User: How can a small helical binder grip a surface that mixes hydrophobic side chains with charges and backbone groups needing polar partners? The target is a Clostridium DUF2577 domain-containing protein.

Target: MMTDAIKVIVSNYLNYANLSDVVFGTVINANPVKIKLDSNSKLQIEEPFLVITNRFKKEPLKVSEKVALIKAHGGQKFVILDKL

Starting 93-residue minibinder: SDEQILKVLELNENKFKLDKELISVVQSDEELDEEKIDEIADKIEKYSDQISDIKEKYFSDKQIKFLDLGFMLRTGPSEKLFKQFLEAGKELQ

Structure prediction before any mutation:
């Protein structure tokens, strides 16, 4: 029941609008924060190119945590959207 | 339970609306409005924390993996992520 319900519900969920401007990364250093992009492991992002919101200043990210990032206009900066 | 699945999807739908708003703010032609970004991010955190609490209390690791991949795929689709999503779905049998 729950397993099948999850499959159906998530599958239906994917039939709605998708956000194509988000990339994912893995925290490789906690202080200072450094994030490796999952799509290209050679791209490592840290300040000043990484915008850390107050949410993650108050509750710091840990190494190995997964984050969603928004690439800012012009591609020079990334904003942390959420932790997974 | 079916109740907990429906609650997670409701919370994630509300979060997804905020995700869209945040992306719009970040990708405007103007200088990054950090105050507005933080305002939206704080609202997103409220939903993220509630979703995480339900997942940890009521779902197995395999269910969480499948659900997380689905939410990630909707948020930032890719072929690699889609293949991972399909594989996680097979593991729920």
């Amino acid at each position: 029941m729950m397993t099948d319900a999850i499959k159906v519900i998530v599958s239906n969920y994917l039939n709605y609008a998708n956000l194509s401007d988000v990339v994912f990364g893995t925290v490789i250093n906690a202080n200072p924060v450094k994030i490796k992009l999952d799509s290209n492991s050679k791209l490592q992002i840290e300040e000043p190119f990484l915008v850390i919101t107050n949410r993650f200043k108050k509750e710091p990210l840990k190494v190995s945590e997964k984050v969603a990032l928004i690439k800012a206009h012009g591609g020079q900066k990334f904003v942390i959207l959420d932790k997974l | 339970s079916d109740e907990q699945i429906l609650k997670v999807l409701e919370l994630n739908e509300n979060k997804f609306k905020l995700d869209k708003e945040l992306i719009s703010v970040v990708q405007s032609d103007e200088e990054l409005d950090e105050e507005k970004i933080d305002e939206i991010a704080d609202k997103i955190e409220k939903y993220s924390d509630q979703i995480s609490d339900i997942k940890e209390k009521y779902f197995s690791d395999k269910q969480i993996k499948f659900l997380d991949l689905g939410f990630m795929l909707r948020t930032g689709p890719s072929e690699k992520l889609f293949k991972q999503f399909l594989e996680a779905g097979k593991e729920l049998q």

Model: It has to cover the hydrophobic groups while replacing the hydrogen bonds that polar ones lose with water. All structures and outcomes here are computed by predicting and comparing interfaces, not measured. The starting design, our first incumbent, has no reliable pose.

User: What do Asp19Lys, Phe59Lys and Met72Glu do to the binder?

Model: The original residues have no assignable contacts. Predicted binding is weaker, and with this candidate also unplaced, no contacts explain why.

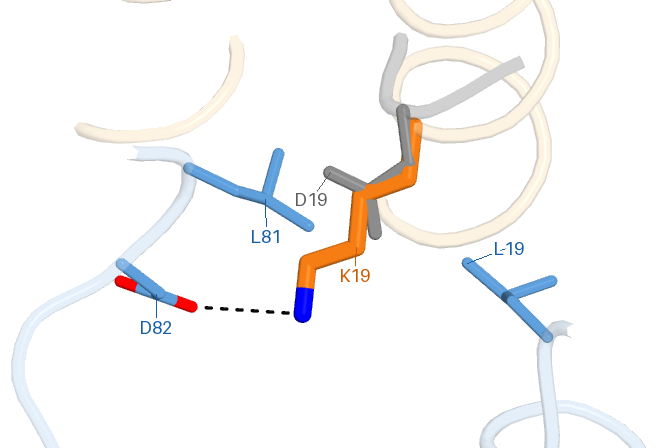
Asp19Lys near target Leu19, Leu81 and Asp82, with the old side chain gray, the new one orange and target residues blue. In every panel, a dashed line is a polar contact in that particular model; a bond that most other predictions lack is treated as absent in the text.

User: And Ala41His, in helix 2?

Model: The alanine's partners are likewise unknown. The modelled interface improves, making this the incumbent. A pose emerges in which His41 lies against target Thr53, Arg55 and Phe56, hydrogen-bonding to Thr53 and the Ile80 backbone. These bonds, impossible for a methyl group, probably anchor the helix.

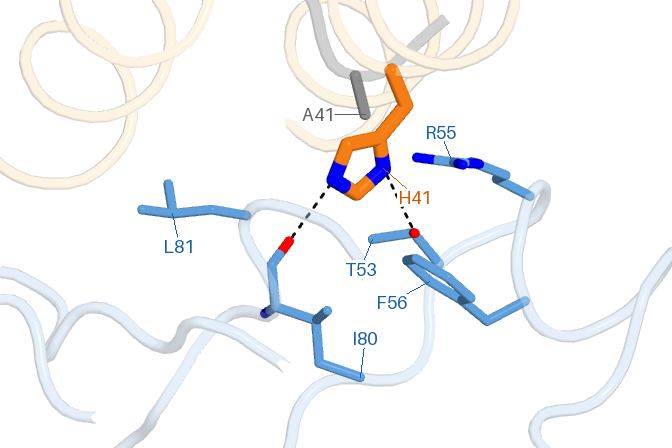
Ala41His beside target Thr53, Arg55, Phe56 and Ile80.

User: What about Leu22Val with Ser48Asp?

Model: Binder Leu22 touches target Leu81, and Ser48 hydrogen-bonds to target Asp82. Predicted binding is much weaker, with no dependable pose. Aspartate may repel Asp82, or valine may fall short of Leu81.

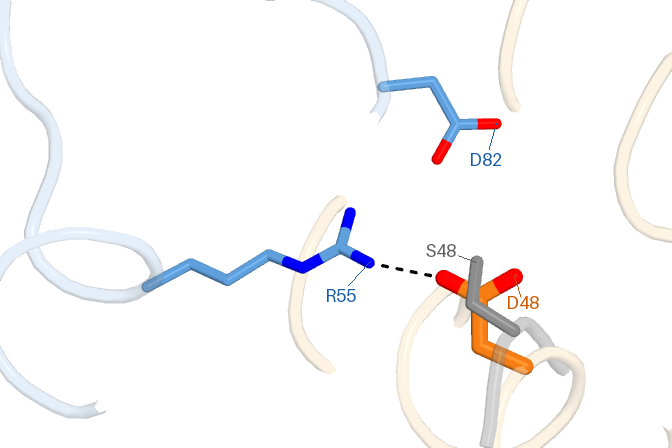
Ser48Asp near target Arg55 and Asp82.

User: Asp2Leu alone?

Model: Asp2, in helix 1, rests against target Met1. The modelled interface deteriorates. Leucine only grazes Met1, so its hydrophobic surface apparently finds little use.

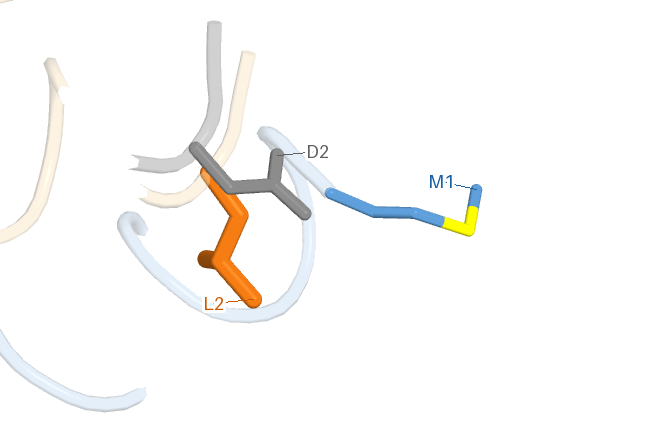
Asp2Leu beside target Met1.

User: How about Asp2Val, Lys15Val and Val26Met?

Model: Besides Asp2's contact, Lys15 forms a salt bridge with target Asp82, while Val26 nestles against target Ile70, Ala72 and Val79 and shares a backbone hydrogen bond with His73. Predicted binding is far weaker, and the pose becomes uncertain. Lost charge pairing or crowding by methionine could be responsible.

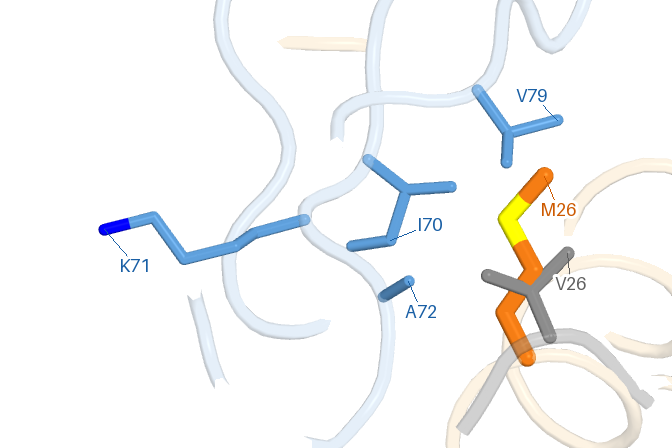
Val26Met, overlaid on the earlier pose, near target Ile70, Ala72 and Val79.

User: Gln63Glu and Arg74Tyr, in helix 3?

Model: The originals touch target Met2 and Asn12, respectively. The modelled interface deteriorates, leaving no trustworthy pose to reveal the cause.

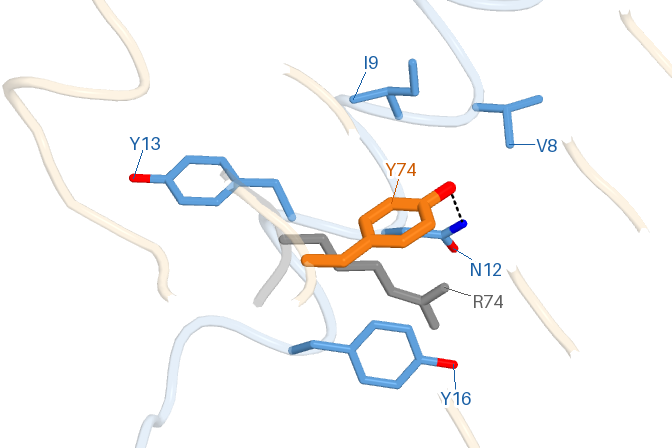
Arg74Tyr near target Asn12, Tyr13 and Tyr16.

User: What happens with Asp29Ser and His41Gln?

Model: Loop residue Asp29 brushes target His73, and His41 bonds to target Thr53 and Ile80. Predicted binding is much stronger, and both changes enter the incumbent. In a shifted pose, Gln41 hydrogen-bonds to target Arg55 and the backbones of Ile80 and Leu81, while binder Leu22 gains target Ile70. Ser29 still only brushes His73. A flexible amide, both donor and acceptor, plausibly suits this strand, though neither change is isolated.

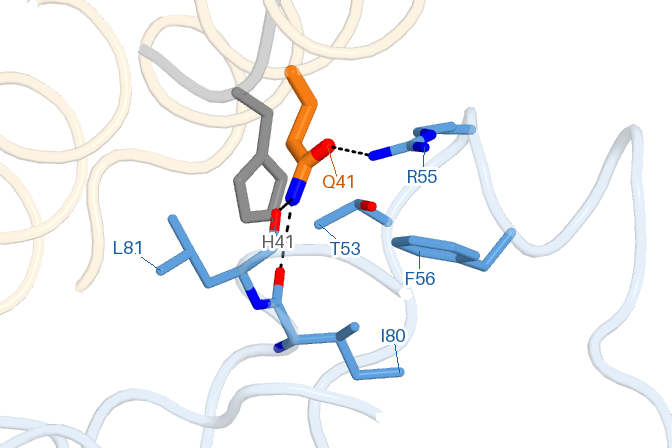
His41Gln among target Thr53, Arg55, Ile80 and Leu81.

User: And Ser48Asn?

Model: Serine hydrogen-bonds to target Asp82. The modelled interface deteriorates sharply. Asparagine keeps that bond, but binder Asp19, Leu22 and Gln27 lose contacts with target Leu81, Ile70 and Asp21, respectively. Accommodating a larger residue here may unseat helix 1.

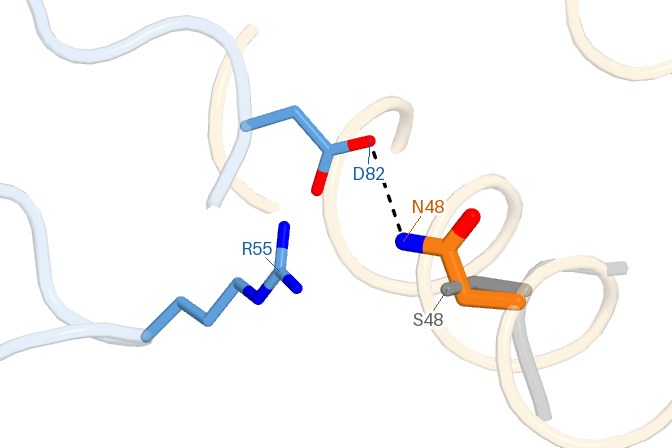
Ser48Asn near target Arg55 and Asp82, with the old binder overlaid on the new pose.

User: Lys15Arg, Glu45Lys and Pro77Ala together?

Model: Lys15 pairs with target Asp82, Glu45 touches target Arg55 near the similarly charged Glu59, and Pro77 meets target Tyr16. Predicted binding is weaker. Yet Arg15 keeps the salt bridge and Lys45 adds one with Glu59, while Ala77 moves to target Tyr13 and Asn18. Losing the same helix 1 contacts may outweigh the better charge pairing.

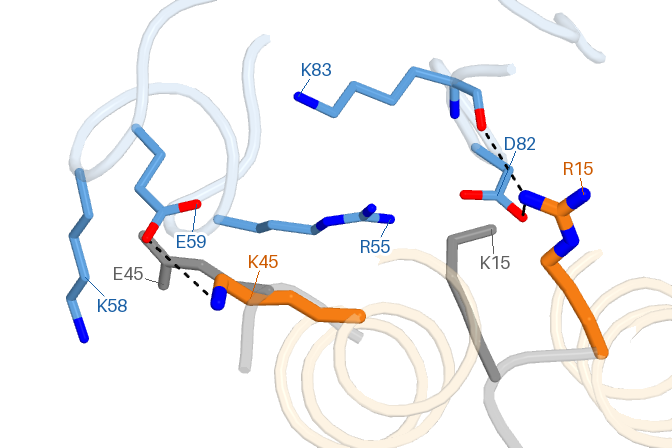
Glu45Lys and Lys15Arg near target Arg55, Glu59 and Asp82.

User: What of Leu22Ile, Gln41Leu and Glu79Phe?

Model: Leu22 contacts target Ile70 and Leu81, Gln41 holds its hydrogen-bond network, and Glu79 bonds through its backbone to target Tyr16. Predicted binding is far weaker, without a credible pose. Leucine cannot replace glutamine's bonds, which is one possible cause.

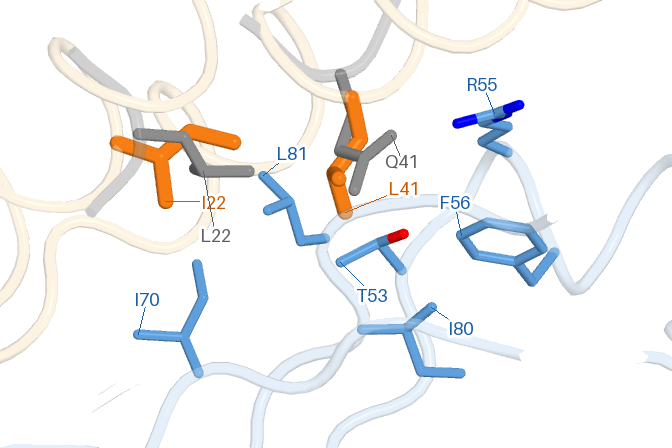
Gln41Leu and Leu22Ile, overlaid on the earlier pose, near target Arg55, Ile70 and Leu81.

User: Asp42Trp plus Pro77Arg?

Model: Asp42 skims target Lys58, and Pro77 leans on target Tyr16. The modelled interface deteriorates greatly. Trp42 finds no lasting partner, Arg77 meets target Asn18, and the binder shifts, perhaps paying for lost packing against target Val22 and Ile70.

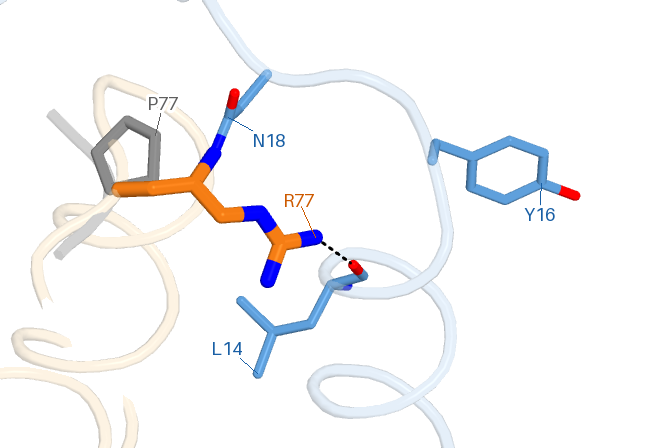
Pro77Arg near target Tyr16 and Asn18, with the old binder overlaid on the new pose.

User: How do Gln41Met and Glu45Gln fare?

Model: Both originals touch target Arg55, and Gln41 also bonds to the strand backbone. Predicted binding is much weaker. The pose moves, Gln45 hydrogen-bonds to target Glu59, and Met41 merely rests against target Arg55 and Leu81. Packing seems a poor substitute for the amide's bonds.

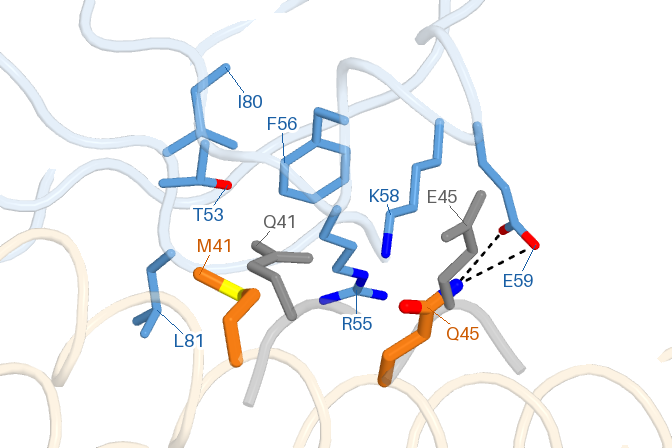
Gln41Met and Glu45Gln near target Arg55, Glu59 and Leu81.

User: Ile44Met with Met72Gln?

Model: Ile44 touches target Asp82, and Met72 covers target Phe24, Lys66 and Leu84. The modelled interface deteriorates badly. Met44 retains its partner, but Gln72 disengages as the pose shifts, possibly being too polar for that patch.

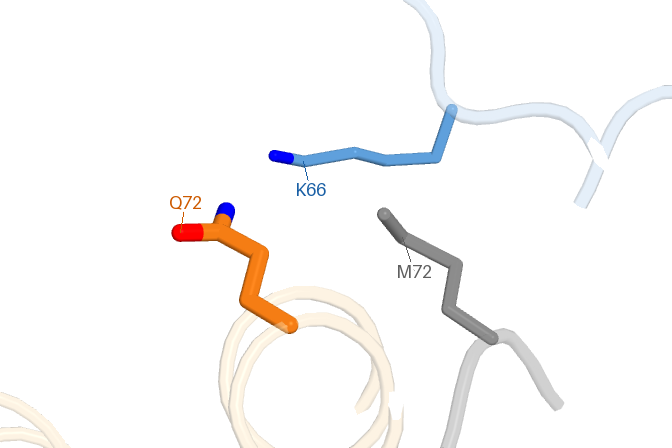
Met72Gln near target Lys66, with the old binder overlaid on the new pose.

User: And Lys15Glu with Leu81Lys?

Model: Lys15 pairs with target Asp82, and the binder's own Leu81 touches target Phe24. Predicted binding is far weaker. In an altered pose, Glu15 faces Asp82 and Lys81 has no stable contact. Repulsion and lost packing probably both contribute.

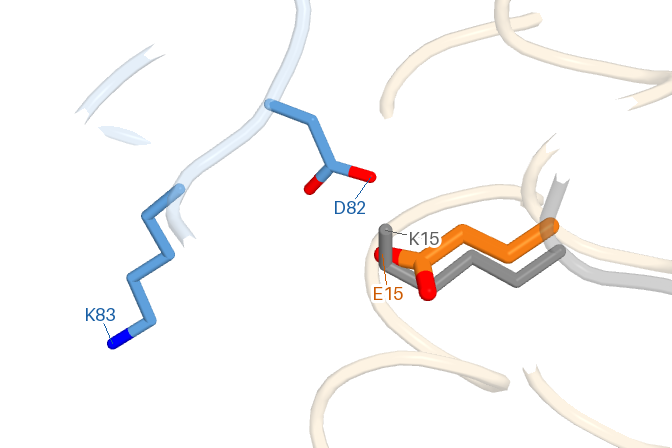
Lys15Glu near target Asp82 and Lys83, with the old binder overlaid on the new pose.

User: What about Lys15Arg, Gln41Tyr and Ser78Glu?

Model: Lys15 and Gln41 hold the target strand from Ile80 to Asp82, while Ser78 grazes target Tyr16. The modelled interface deteriorates severely, and placement becomes unreliable. Tyrosine may be too bulky, but the changes cannot be separated.

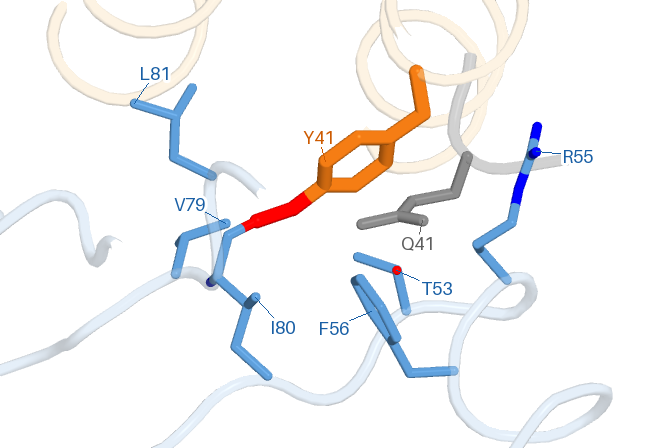
Gln41Tyr among target Thr53, Arg55, Ile80 and Leu81.

User: Asp38Glu and Ile44Leu?

Model: Asp38 hydrogen-bonds to both side chain and backbone of target Asn54, and Ile44 touches target Asp82. Predicted binding is weaker. Leu44 keeps its contact, but Glu38 loses the backbone bond, suggesting that the longer acid fits less well.

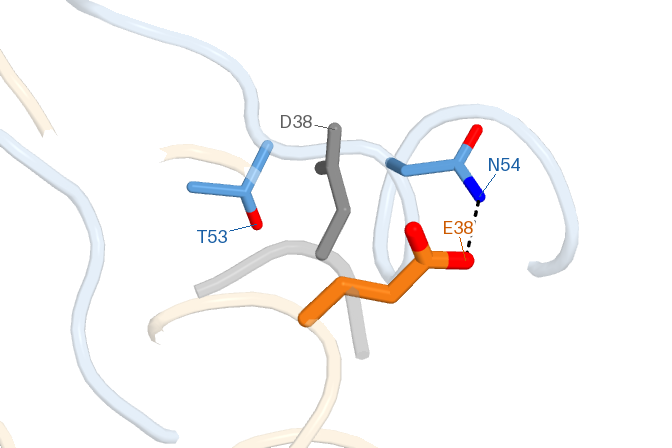
Asp38Glu beside target Thr53 and Asn54.

User: Pro77Met by itself?

Model: Proline lies against target Tyr16. The modelled interface deteriorates. Methionine finds no consistent partner and the pose shifts, so proline's rigidity may help shape this loop.

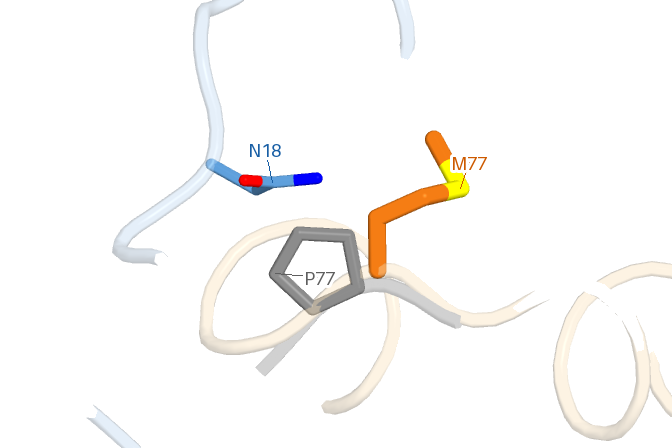
Pro77Met near target Asn18, with the old binder overlaid on the new pose.

User: What do Phe71Trp, Thr75Ile and Gly76Asn do?

Model: Phe71 has no regular partner, Thr75 touches target Val22, and Gly76 skims target Ser20, Val22 and Phe24. Predicted binding is stronger, and this candidate becomes the incumbent. Trp71 reaches target Ala68, Leu81, Asp82 and Leu84. Ile75 covers Val22 and Phe24, while Asn76 touches Phe24 and bonds to Val22's backbone. Together they probably cover the hydrophobic strands better, despite binder Pro77 losing Tyr16.

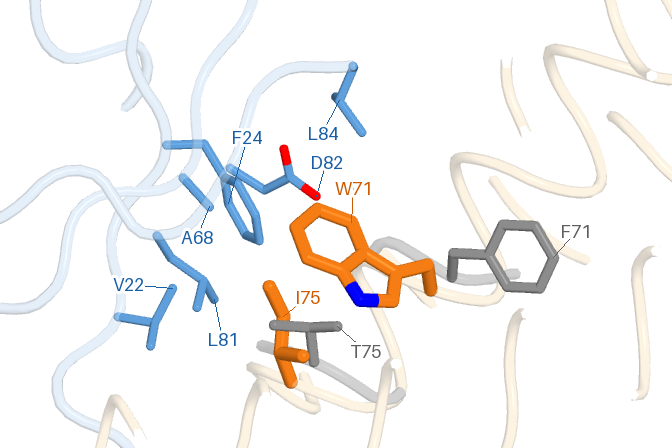
Thr75Ile and Phe71Trp near target Val22, Phe24, Ala68 and Leu84.

User: And Lys15Tyr?

Model: Lysine forms the salt bridge with target Asp82. Predicted binding is much weaker. Tyrosine touches and hydrogen-bonds to Asp82, while binder Trp71 loses target Leu81. A neutral bond apparently cannot replace the charge pair.

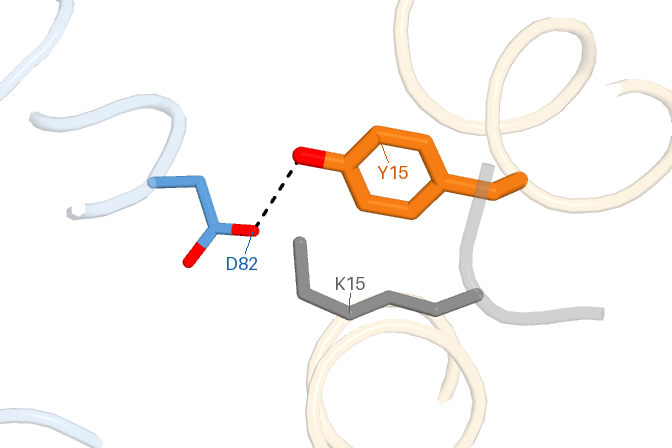
Lys15Tyr beside target Asp82.

User: Which candidate is best overall?

Model: The incumbent carrying Asp29Ser, Ala41Gln, Phe71Trp, Thr75Ile and Gly76Asn has a confidently modelled interface and far stronger predicted binding than the start.

Its sequence: SDEQILKVLELNENKFKLDKELISVVQSSEELDEEKIDEIQDKIEKYSDQISDIKEKYFSDKQIKFLDLGWMLRINPSEKLFKQFLEAGKELQ

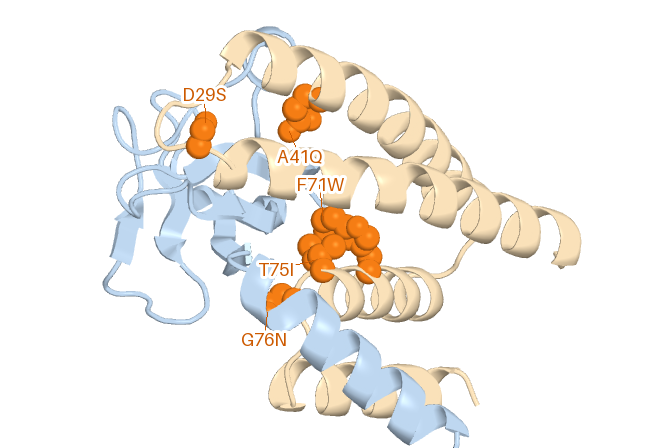
The whole complex, with the target pale blue, the binder pale orange and side chains differing from the start as orange spheres.

User: What does this target want from a binder?

Model: The predictions favor closely fitted polar groups: a positive Lys15 and small Ser48 at target Asp82, a short Asp38 at target Asn54, and a Gln41 amide linking target Arg55 with the Ile80 and Leu81 backbones.

They also favor two hydrophobic patches. Binder Leu22, Ile23 and Val26 surround target Ile70, while binder Trp71, Met72 and Ile75 cover target Val22, Phe24 and Leu84, with binder Asn76 adding a backbone bond.

They disfavor neutral or acidic residues at binder position 15, larger ones at 48, and replacing Pro77. Less certainly, because those changes come in combinations, they disfavor hydrophobic residues at 41 and polar ones at 72. An added salt bridge is no guarantee of stronger predicted binding when packing is lost elsewhere.